# Fitting a nanobody to a GyrI-like protein

Greasy side chains gain by hiding from water, while charged ones pay for burial unless they find a partner. A binder has to satisfy both on this GyrI-like domain-containing protein from Halobacillus, where aromatic and aliphatic residues sit among charged ones.

The target: MEPQIVQLENVYVIGESRSMTLTKDKTIELWKSFKPKVKMIPERKDEYFYNLSIYPEGFEWNTFACDTCFTRWAAVHVPSNDEPPESMESFTLNGGLFAVFIHKGPARTFVRTLDTIFNEWLPNSLYDLDERPHFERMGPEYRMDDLNAEEEVWIPIK

The starting nanobody: QVQLQESGGGLVQAGGSLRLSCAASGSLFRLMIFGWYRQAPGKQRELVAVIKDDTTKYADSVKGRFTISRDNAKNTVYLQMDSLRPEDTAVYYCNAVLPYSPRLAYWGQGTQVTVSS

Co-folded model of the target and the binder:
């Protein structure tokens, strides 16, 4: 599996967020709430949807558990996020170098994609993992329940 | 696909010991963070211990009494439970999670531990 190496500028997003855990996953609710509102956003820089996973500062990955709180974002890319619509929020995804992988298929195979990234590709690469957020990027036709869905997996590297 | 199977539960007298085992099947044992959780009747499930590589963390209620460990050759995680108390009575669940892009958690079916007075 070979990634595309991308130098990304800061990505300004407008969207909605929810605090959740793996045992109380609110991802479907979040996207059902946000997706109909996208037309209220006057200008988008691209046609992609962004699924972000944000952890508290200083979070130690080795202690992650099913009841660990994280913030998930459903968002779109905009030229400026200074004034989001009333029901929405702003986030700035810091730019830098990313390795971009394509995941194809159902959720059960996502674990193999991560295994390839973190146990095969990253250790044999010239890069180290960076602390910036991991995210997935989906095209306009993406559906979460589609067994043939494709999503980009963006891994921050340095 | 990760599948988890717990064993080693049972009835034990207060002050006794049990060792729980969690056999993991699948190719991704090394990537996962493994943990033990427990749920007493009428209570919310609570974390007992987690392990990733050589790093461990315990709930305060079990520190010094319980030890989590793993055997990578056997794809198995253990919970050694010493100095057991009646309040340790619960169903114990093995768990595995992927911390990067969190979307998957795997659970065993649970094993009952009963500590009698």
């Amino acid at each position: 599996m070979e990634p595309q190496i991308v130098q990304l500028e800061n990505v300004y997003v407008i969207g909605e967020s929810r605090s959740m855990t793996l045992t109380k996953d609110k991802t479907i609710e979040l996207w059902k709430s946000f997706k109909p509102k996208v037309k209220m956003i006057p200008e988008r820089k691209d046609e992609y949807f962004y699924n972000l996973s944000i952890y508290p500062e200083g979070f130690e990955w080795n202690t992650f558990a099913c009841d660990t709180c994280f913030t998930r974002w459903a968002a779109v890319h905009v030229p400026s996020n200074d004034e989001p619509p009333e029901s929405m929020e702003s986030f700035t995804l810091n730019g830098g170098l990313f390795a971009v992988f394509i995941h194809k298929g159902p959720a059960r195979t996502f674990v193999r994609t991560l295994d390839t990234i973190f146990n095969e590709w990253l250790p044999n690469s010239l890069y180290d993992l960076d602390e910036r957020p991991h995210f997935e990027r989906m095209g306009p036709e993406y559906r979460m329940d589609d067994l043939n869905a494709e999503e980009e997996v963006w891994i921050p590297i340095k | 696909q990760v599948q988890l199977q717990e064993s080693g539960g049972g009835l034990v007298q207060a002050g006794g010991s049990l060792r729980l085992s969690c056999a993991a099947s699948g190719s991704l044992f090394r990537l996962m963070i493994f943990g033990w959780y427990r749920q007493a009747p009428g209570k919310q499930r609570e974390l007992v211990a987690v392990i990733k590589d050589d790093t461990t963390k315990y709930a305060d209620s079990v520190k010094g009494r319980f030890t989590i460990s793993r055997d990578n050759a056997k794809n198995t995680v253990y919970l050694q439970m010493d100095s057991l108390r009646p309040e340790d009575t619960a169903v114990y669940y093995c768990n595995a999670v992927l911390p990067y892009s969190p979307r998957l958690a795997y659970w065993g079916q649970g094993t009952q531990v009963t500590v009698s007075s």

Every structure and binding effect here is computed, not measured. Numbering is sequential along each chain, with no antibody scheme. At each step, a script mutates the incumbent, the best binder so far.

## Step 1: Ser27Trp, Leu28Ile, Asn95Phe, Pro99Asn

This variant is predicted to bind worse. In the starting binder, Leu28 rests against target Asp115, while Pro99 lies on target Trp61 and Phe64 and hydrogen-bonds through its backbone to target Tyr55. Ser27 and Asn95 contribute little contact. The variant cannot be placed reliably, so the culprit is unknown.

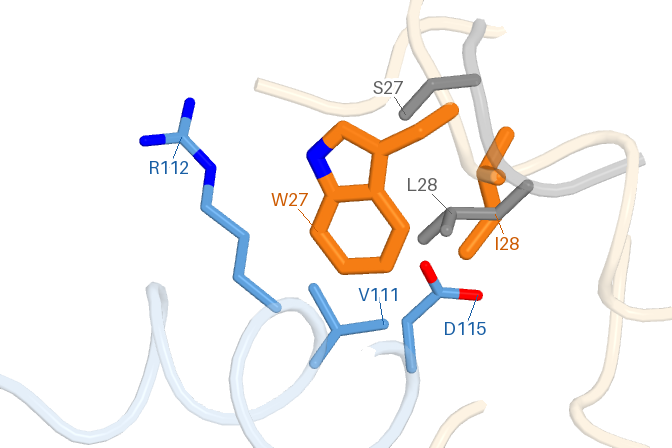
Leu28Ile and Ser27Trp near target Val111, Arg112 and Asp115, with old side chains gray, new ones orange and target residues blue. Here and below, any dashes link polar atoms that lie close in one sampled model; some don't hold up in repeat predictions, and the text doesn't count them.

## Step 2: Ser101Trp

Here the binder is expected to hold more loosely. Ser101, in the CDR3 loop, hydrogen-bonds to target Glu136. With tryptophan no dependable pose emerges, so perhaps this version of the binder cannot seat the large ring.

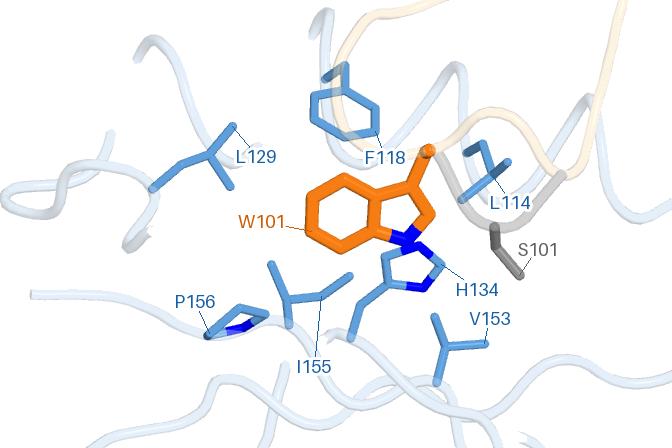
Ser101Trp with target Leu114, Phe118, His134, Val153 and Ile155.

## Step 3: Leu98Tyr

For Leu98Tyr, the model gives improved binding. Leucine at this CDR3 position touches target Leu114, and tyrosine keeps that contact while reaching Phe118 on the same helix. The broader ring probably covers more hydrophobic surface. This variant becomes the incumbent.

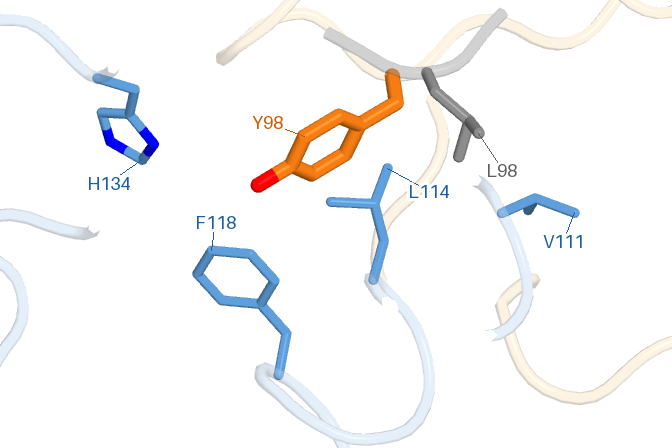
Leu98Tyr with target Val111, Leu114, Phe118 and His134.

## Step 4: Ile33Glu, Lys52Thr

Bearing these mutations, the binder is predicted to bind far less strongly. Both original side chains meet target Asn62, and Ile33 also lies against target Phe64. A carboxylate beside that ring could be costly, but the pose is uncertain and the effects cannot be separated.

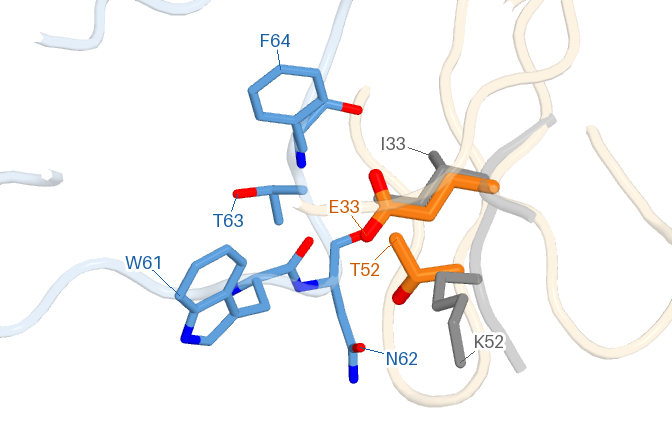
Ile33Glu and Lys52Thr, overlaid on the incumbent's pose, with target Trp61, Asn62, Thr63 and Phe64.

## Step 5: Ser27Pro, Tyr100Asn, Arg103Ile, Leu104Gly

Carrying this set, the binder is expected to attach much less firmly. It gives up Tyr100's ring, which lies against target Trp61, Leu129 and His134, and Arg103's salt bridges to target Glu136 and Glu151. Either loss could matter, though no credible complex forms to show it.

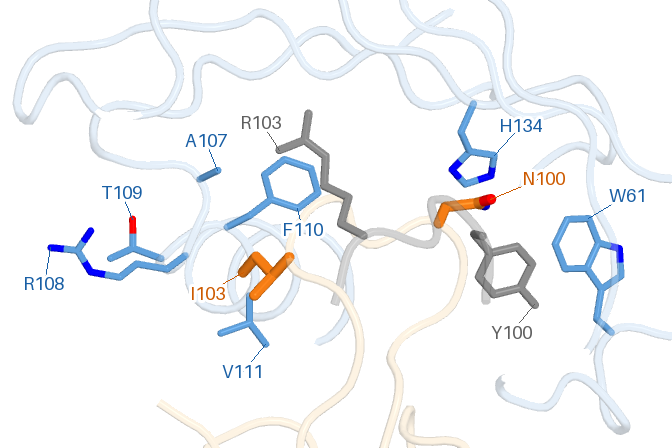
Tyr100Asn and Arg103Ile, overlaid on the incumbent's pose, near target Trp61, Phe110 and His134.

## Step 6: Leu28Val, Asn95Val, Tyr100Trp, Arg103Phe

This variant is predicted to bind far worse, again without a trustworthy pose. Binder position 100 stays aromatic, but phenylalanine cannot replace Arg103's pairing with the target glutamates. That is a plausible cause, though no mutation is isolated.

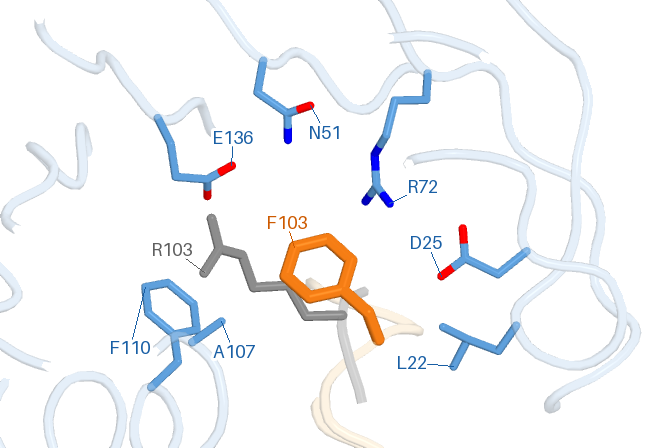
Arg103Phe, overlaid on the incumbent's pose, near target Arg72, Phe110 and Glu136.

## Step 7: Ala105Asn

With Ala105Asn, the computed grip is much looser. Ala105, in CDR3, only grazes target Leu22 and Cys66, and the variant has no reliable pose. The contacts do not explain so large a drop.

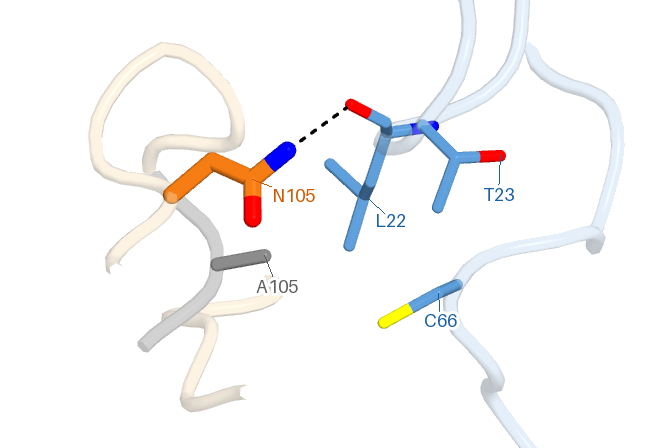
Ala105Asn with target Leu22, Thr23 and Cys66.

## Step 8: Ser101Trp alongside Tyr98

The model reports impaired binding. Serine's hydrogen bond to target Glu136 is again traded for an unresolved pose, so binder Tyr98 is not enough to accommodate the tryptophan.

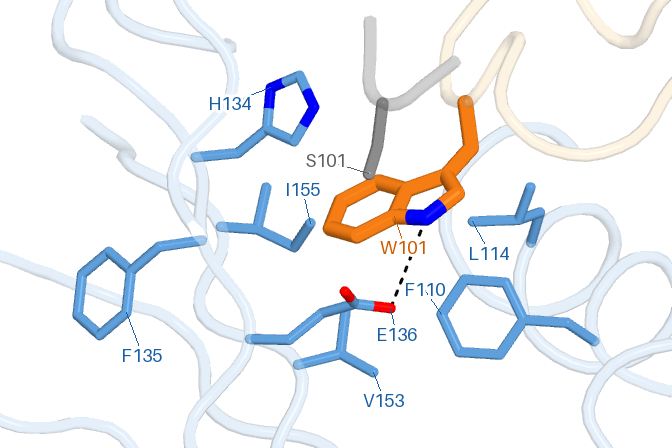
Ser101Trp with target Phe110, Leu114, His134, Glu136 and Ile155.

## Step 9: Phe29Ser, Lys52Asn, Lys57Arg, Ser101Trp

Bearing these four, the binder is predicted to bind more strongly. Trp101 now settles among the target's Phe110, Leu114, Phe118, His134, Phe135, Val153 and Ile155, and still hydrogen-bonds to Glu136. Tryptophan suits such a pocket, offering a broad nonpolar face and an NH donor.

Ser29 hydrogen-bonds to target Asp115, where phenylalanine had no steady contact. In CDR2, Asn52 turns simple contact with target Asn62 into a backbone hydrogen bond, and Arg57 trades target Thr63 for a salt bridge to Asp67. Binder Pro99 loses its bond to target Tyr55.

Since tryptophan alone lowers predicted binding, its companions probably help establish a pose that admits it. All four carry forward.

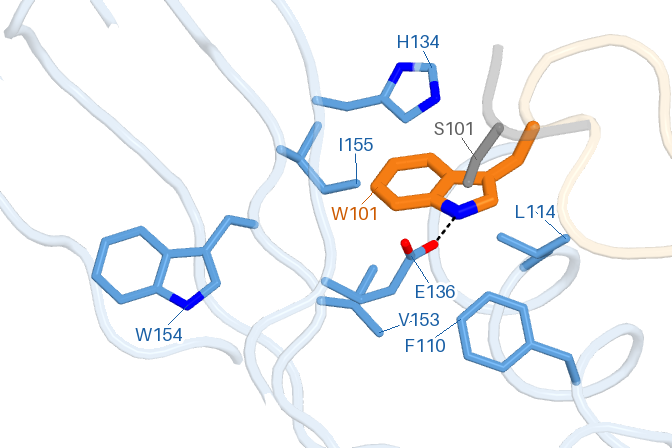
Ser101Trp with target Phe110, Leu114, His134, Glu136, Val153 and Ile155.

## Step 10: Ile33Val, Pro99Lys

Carrying this pair, the binder is expected to attach more firmly. In CDR1, contact at position 33 shifts from target Phe64 to Ala65. Lys99 lies against target Trp61, which proline by now only brushes. Binder Tyr37 and Asn52 gain hydrogen bonds to the backbone of target Asp67 and Phe64, respectively, suggesting a closer fit along that stretch. Both mutations are kept.

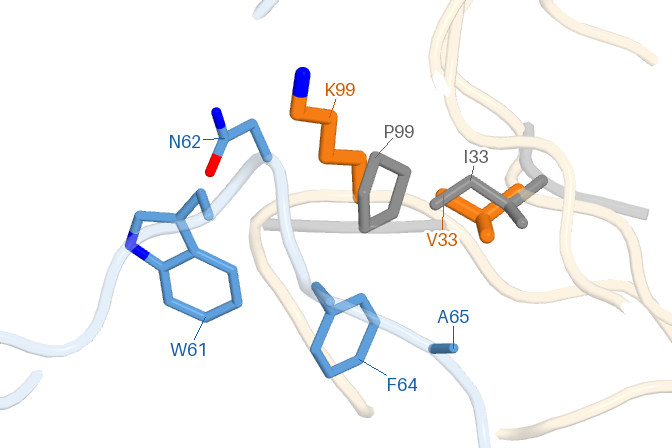
Ile33Val and Pro99Lys with target Trp61, Asn62, Phe64 and Ala65.

## Step 11: Ser27Arg, Ser29Asn, Tyr100Phe, Leu104Lys

This variant is predicted to bind far worse. Locally it looks reasonable: Arg27 forms a salt bridge with target Asp115, Asn29 keeps the hydrogen bond to it, and Phe100 stays on target Trp61 and Phe118. However, binder Arg30 and Leu31 lose target Asn119, and Lys104 leaves target Arg108, possibly through charge repulsion. A new salt bridge does not guarantee a net gain.

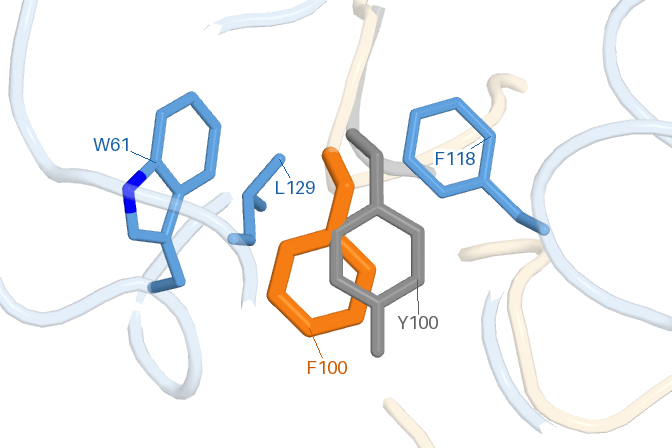
Tyr100Phe with target Trp61, Phe118 and Leu129.

## Step 12: Ser29Ala, Val97Trp

With this pair, modelled binding is much looser. Ala29 cannot hydrogen-bond to target Asp115. Trp97 keeps valine's contacts with target Leu22, Phe64 and Cys66 and adds Ala65, but CDR1 loses contacts with target Val111, Phe118 and Asn119. The bulky ring may displace the binder, or the missing hydroxyl may loosen CDR1.

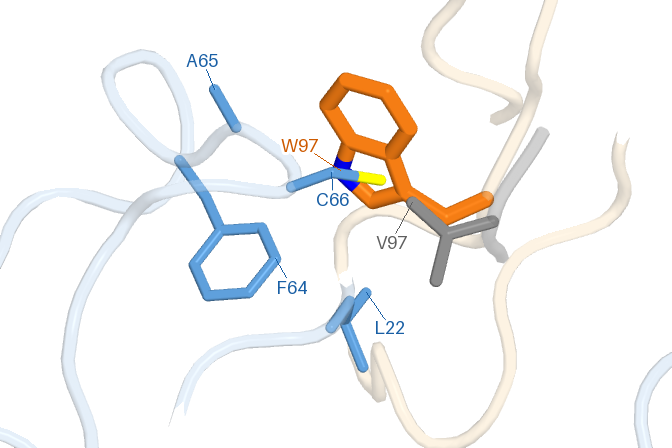
Val97Trp with target Leu22, Phe64, Ala65 and Cys66.

## Step 13: Leu31Asn

The model finds binding about unaltered. Leu31, in CDR1, leans on target Phe118 and Asn119, whereas asparagine hydrogen-bonds to Asn119. The polar contact seems to offset the lost packing, and the incumbent stays.

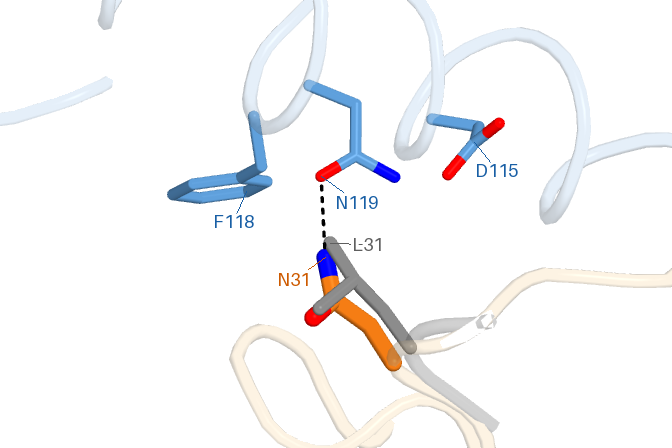
Leu31Asn with target Asp115, Phe118 and Asn119.

## Step 14: Leu104Asp

Bearing Leu104Asp, the binder is predicted to bind more strongly. Leucine at this CDR3 position lies against target Arg108, while aspartate only skims target Leu22 and Ala107. No salt bridge appears, so the contacts leave the gain unexplained, though a negative charge near Arg108 may help at a distance. This is the new incumbent.

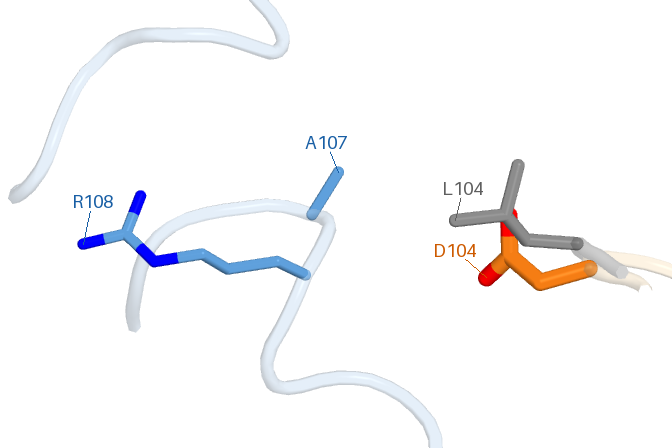
Leu104Asp with target Ala107 and Arg108.

## Step 15: Leu31Phe, Val33Pro, Asn52Ile, Arg103Asn

Carrying these, the binder is expected to attach far less firmly. Phe31 and Pro33 make little or no contact. Ile52 still touches the target but cannot reproduce asparagine's hydrogen bonds to the backbone of Trp61, Asn62 and Phe64. Asn103 forfeits the salt bridges to target Glu136 and Glu151, and binder Trp101 loses its bond to Glu136. These polar losses probably add up.

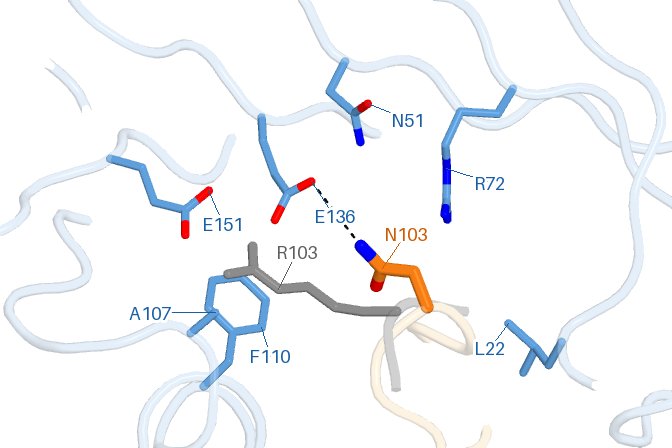
Arg103Asn near target Arg72, Phe110, Glu136 and Glu151.

## Step 16: Leu31Ala

The Leu31Ala variant is predicted to bind worse. Alanine makes no steady contact with target Phe118 or Asn119, and binder Tyr98 loses a hydrogen bond to target Asp115. Unlike asparagine, alanine apparently offers nothing in return for the lost packing.

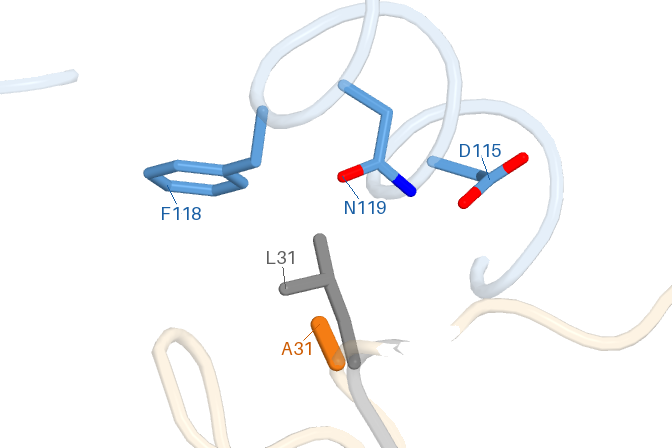
Leu31Ala with target Asp115, Phe118 and Asn119.

## Step 17: Leu31Asn, Ala105Asn

With this pair, computed binding roughly matches the incumbent's. Asn31 only grazes the target helix, while Asn105 hydrogen-bonds to the backbone of target Leu22 and touches Cys66. The changes may cancel, and the penalty for Ala105Asn in step 7 appears to depend on its background. Neither mutation is kept.

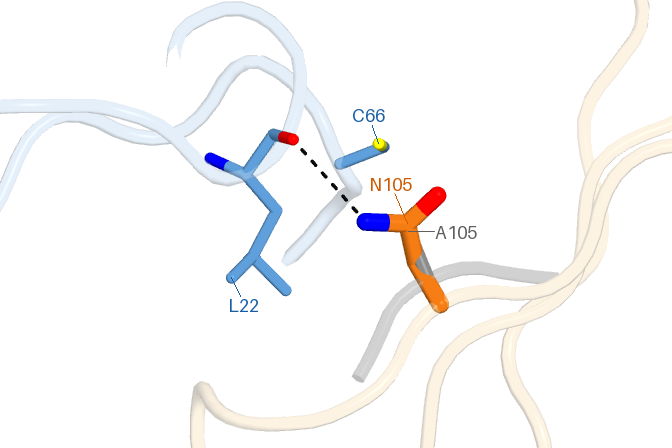
Ala105Asn with target Leu22 and Cys66.

## The resulting design

The best design is the one from step 14, which carries Phe29Ser, Ile33Val, Lys52Asn, Lys57Arg, Leu98Tyr, Pro99Lys, Ser101Trp and Leu104Asp. It is predicted to bind far better than the start, with a confidently modelled interface.

Its sequence: QVQLQESGGGLVQAGGSLRLSCAASGSLSRLMVFGWYRQAPGKQRELVAVINDDTTRYADSVKGRFTISRDNAKNTVYLQMDSLRPEDTAVYYCNAVYKYWPRDAYWGQGTQVTVSS

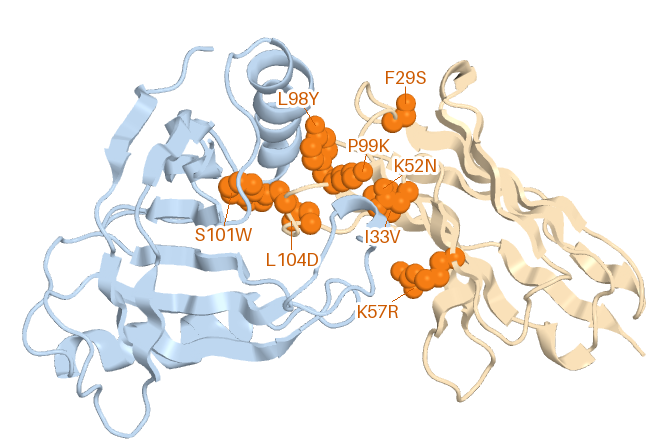
The final complex, with the target pale blue, the binder pale orange and side chains that differ from the start as orange spheres.

## What this target wants

The predictions favor an aromatic CDR3. Binder Tyr98 covers target Leu114 and Phe118, Tyr100 lies against target Trp61, and Trp101 fills the pocket bounded by target Phe110, His134 and Ile155, provided the rest of the binder supports it. Compact Val97 and Pro102 sit against target Leu22 and Phe64.

Around that core, they favor matched polar groups: Arg103 for target Glu136 and Glu151, Arg57 for target Asp67, and Asn52 for the backbone around target Asn62. Binder position 104 prefers aspartate to leucine, position 31 accepts leucine or asparagine, and Val33 works together with Lys99.

They argue against trimming position 31 to alanine. On evidence from combined mutations only, they also disfavor removing Arg103, placing an acid at 33 or adding bulk at 97. Finally, they caution against judging a side chain apart from the binder that carries it.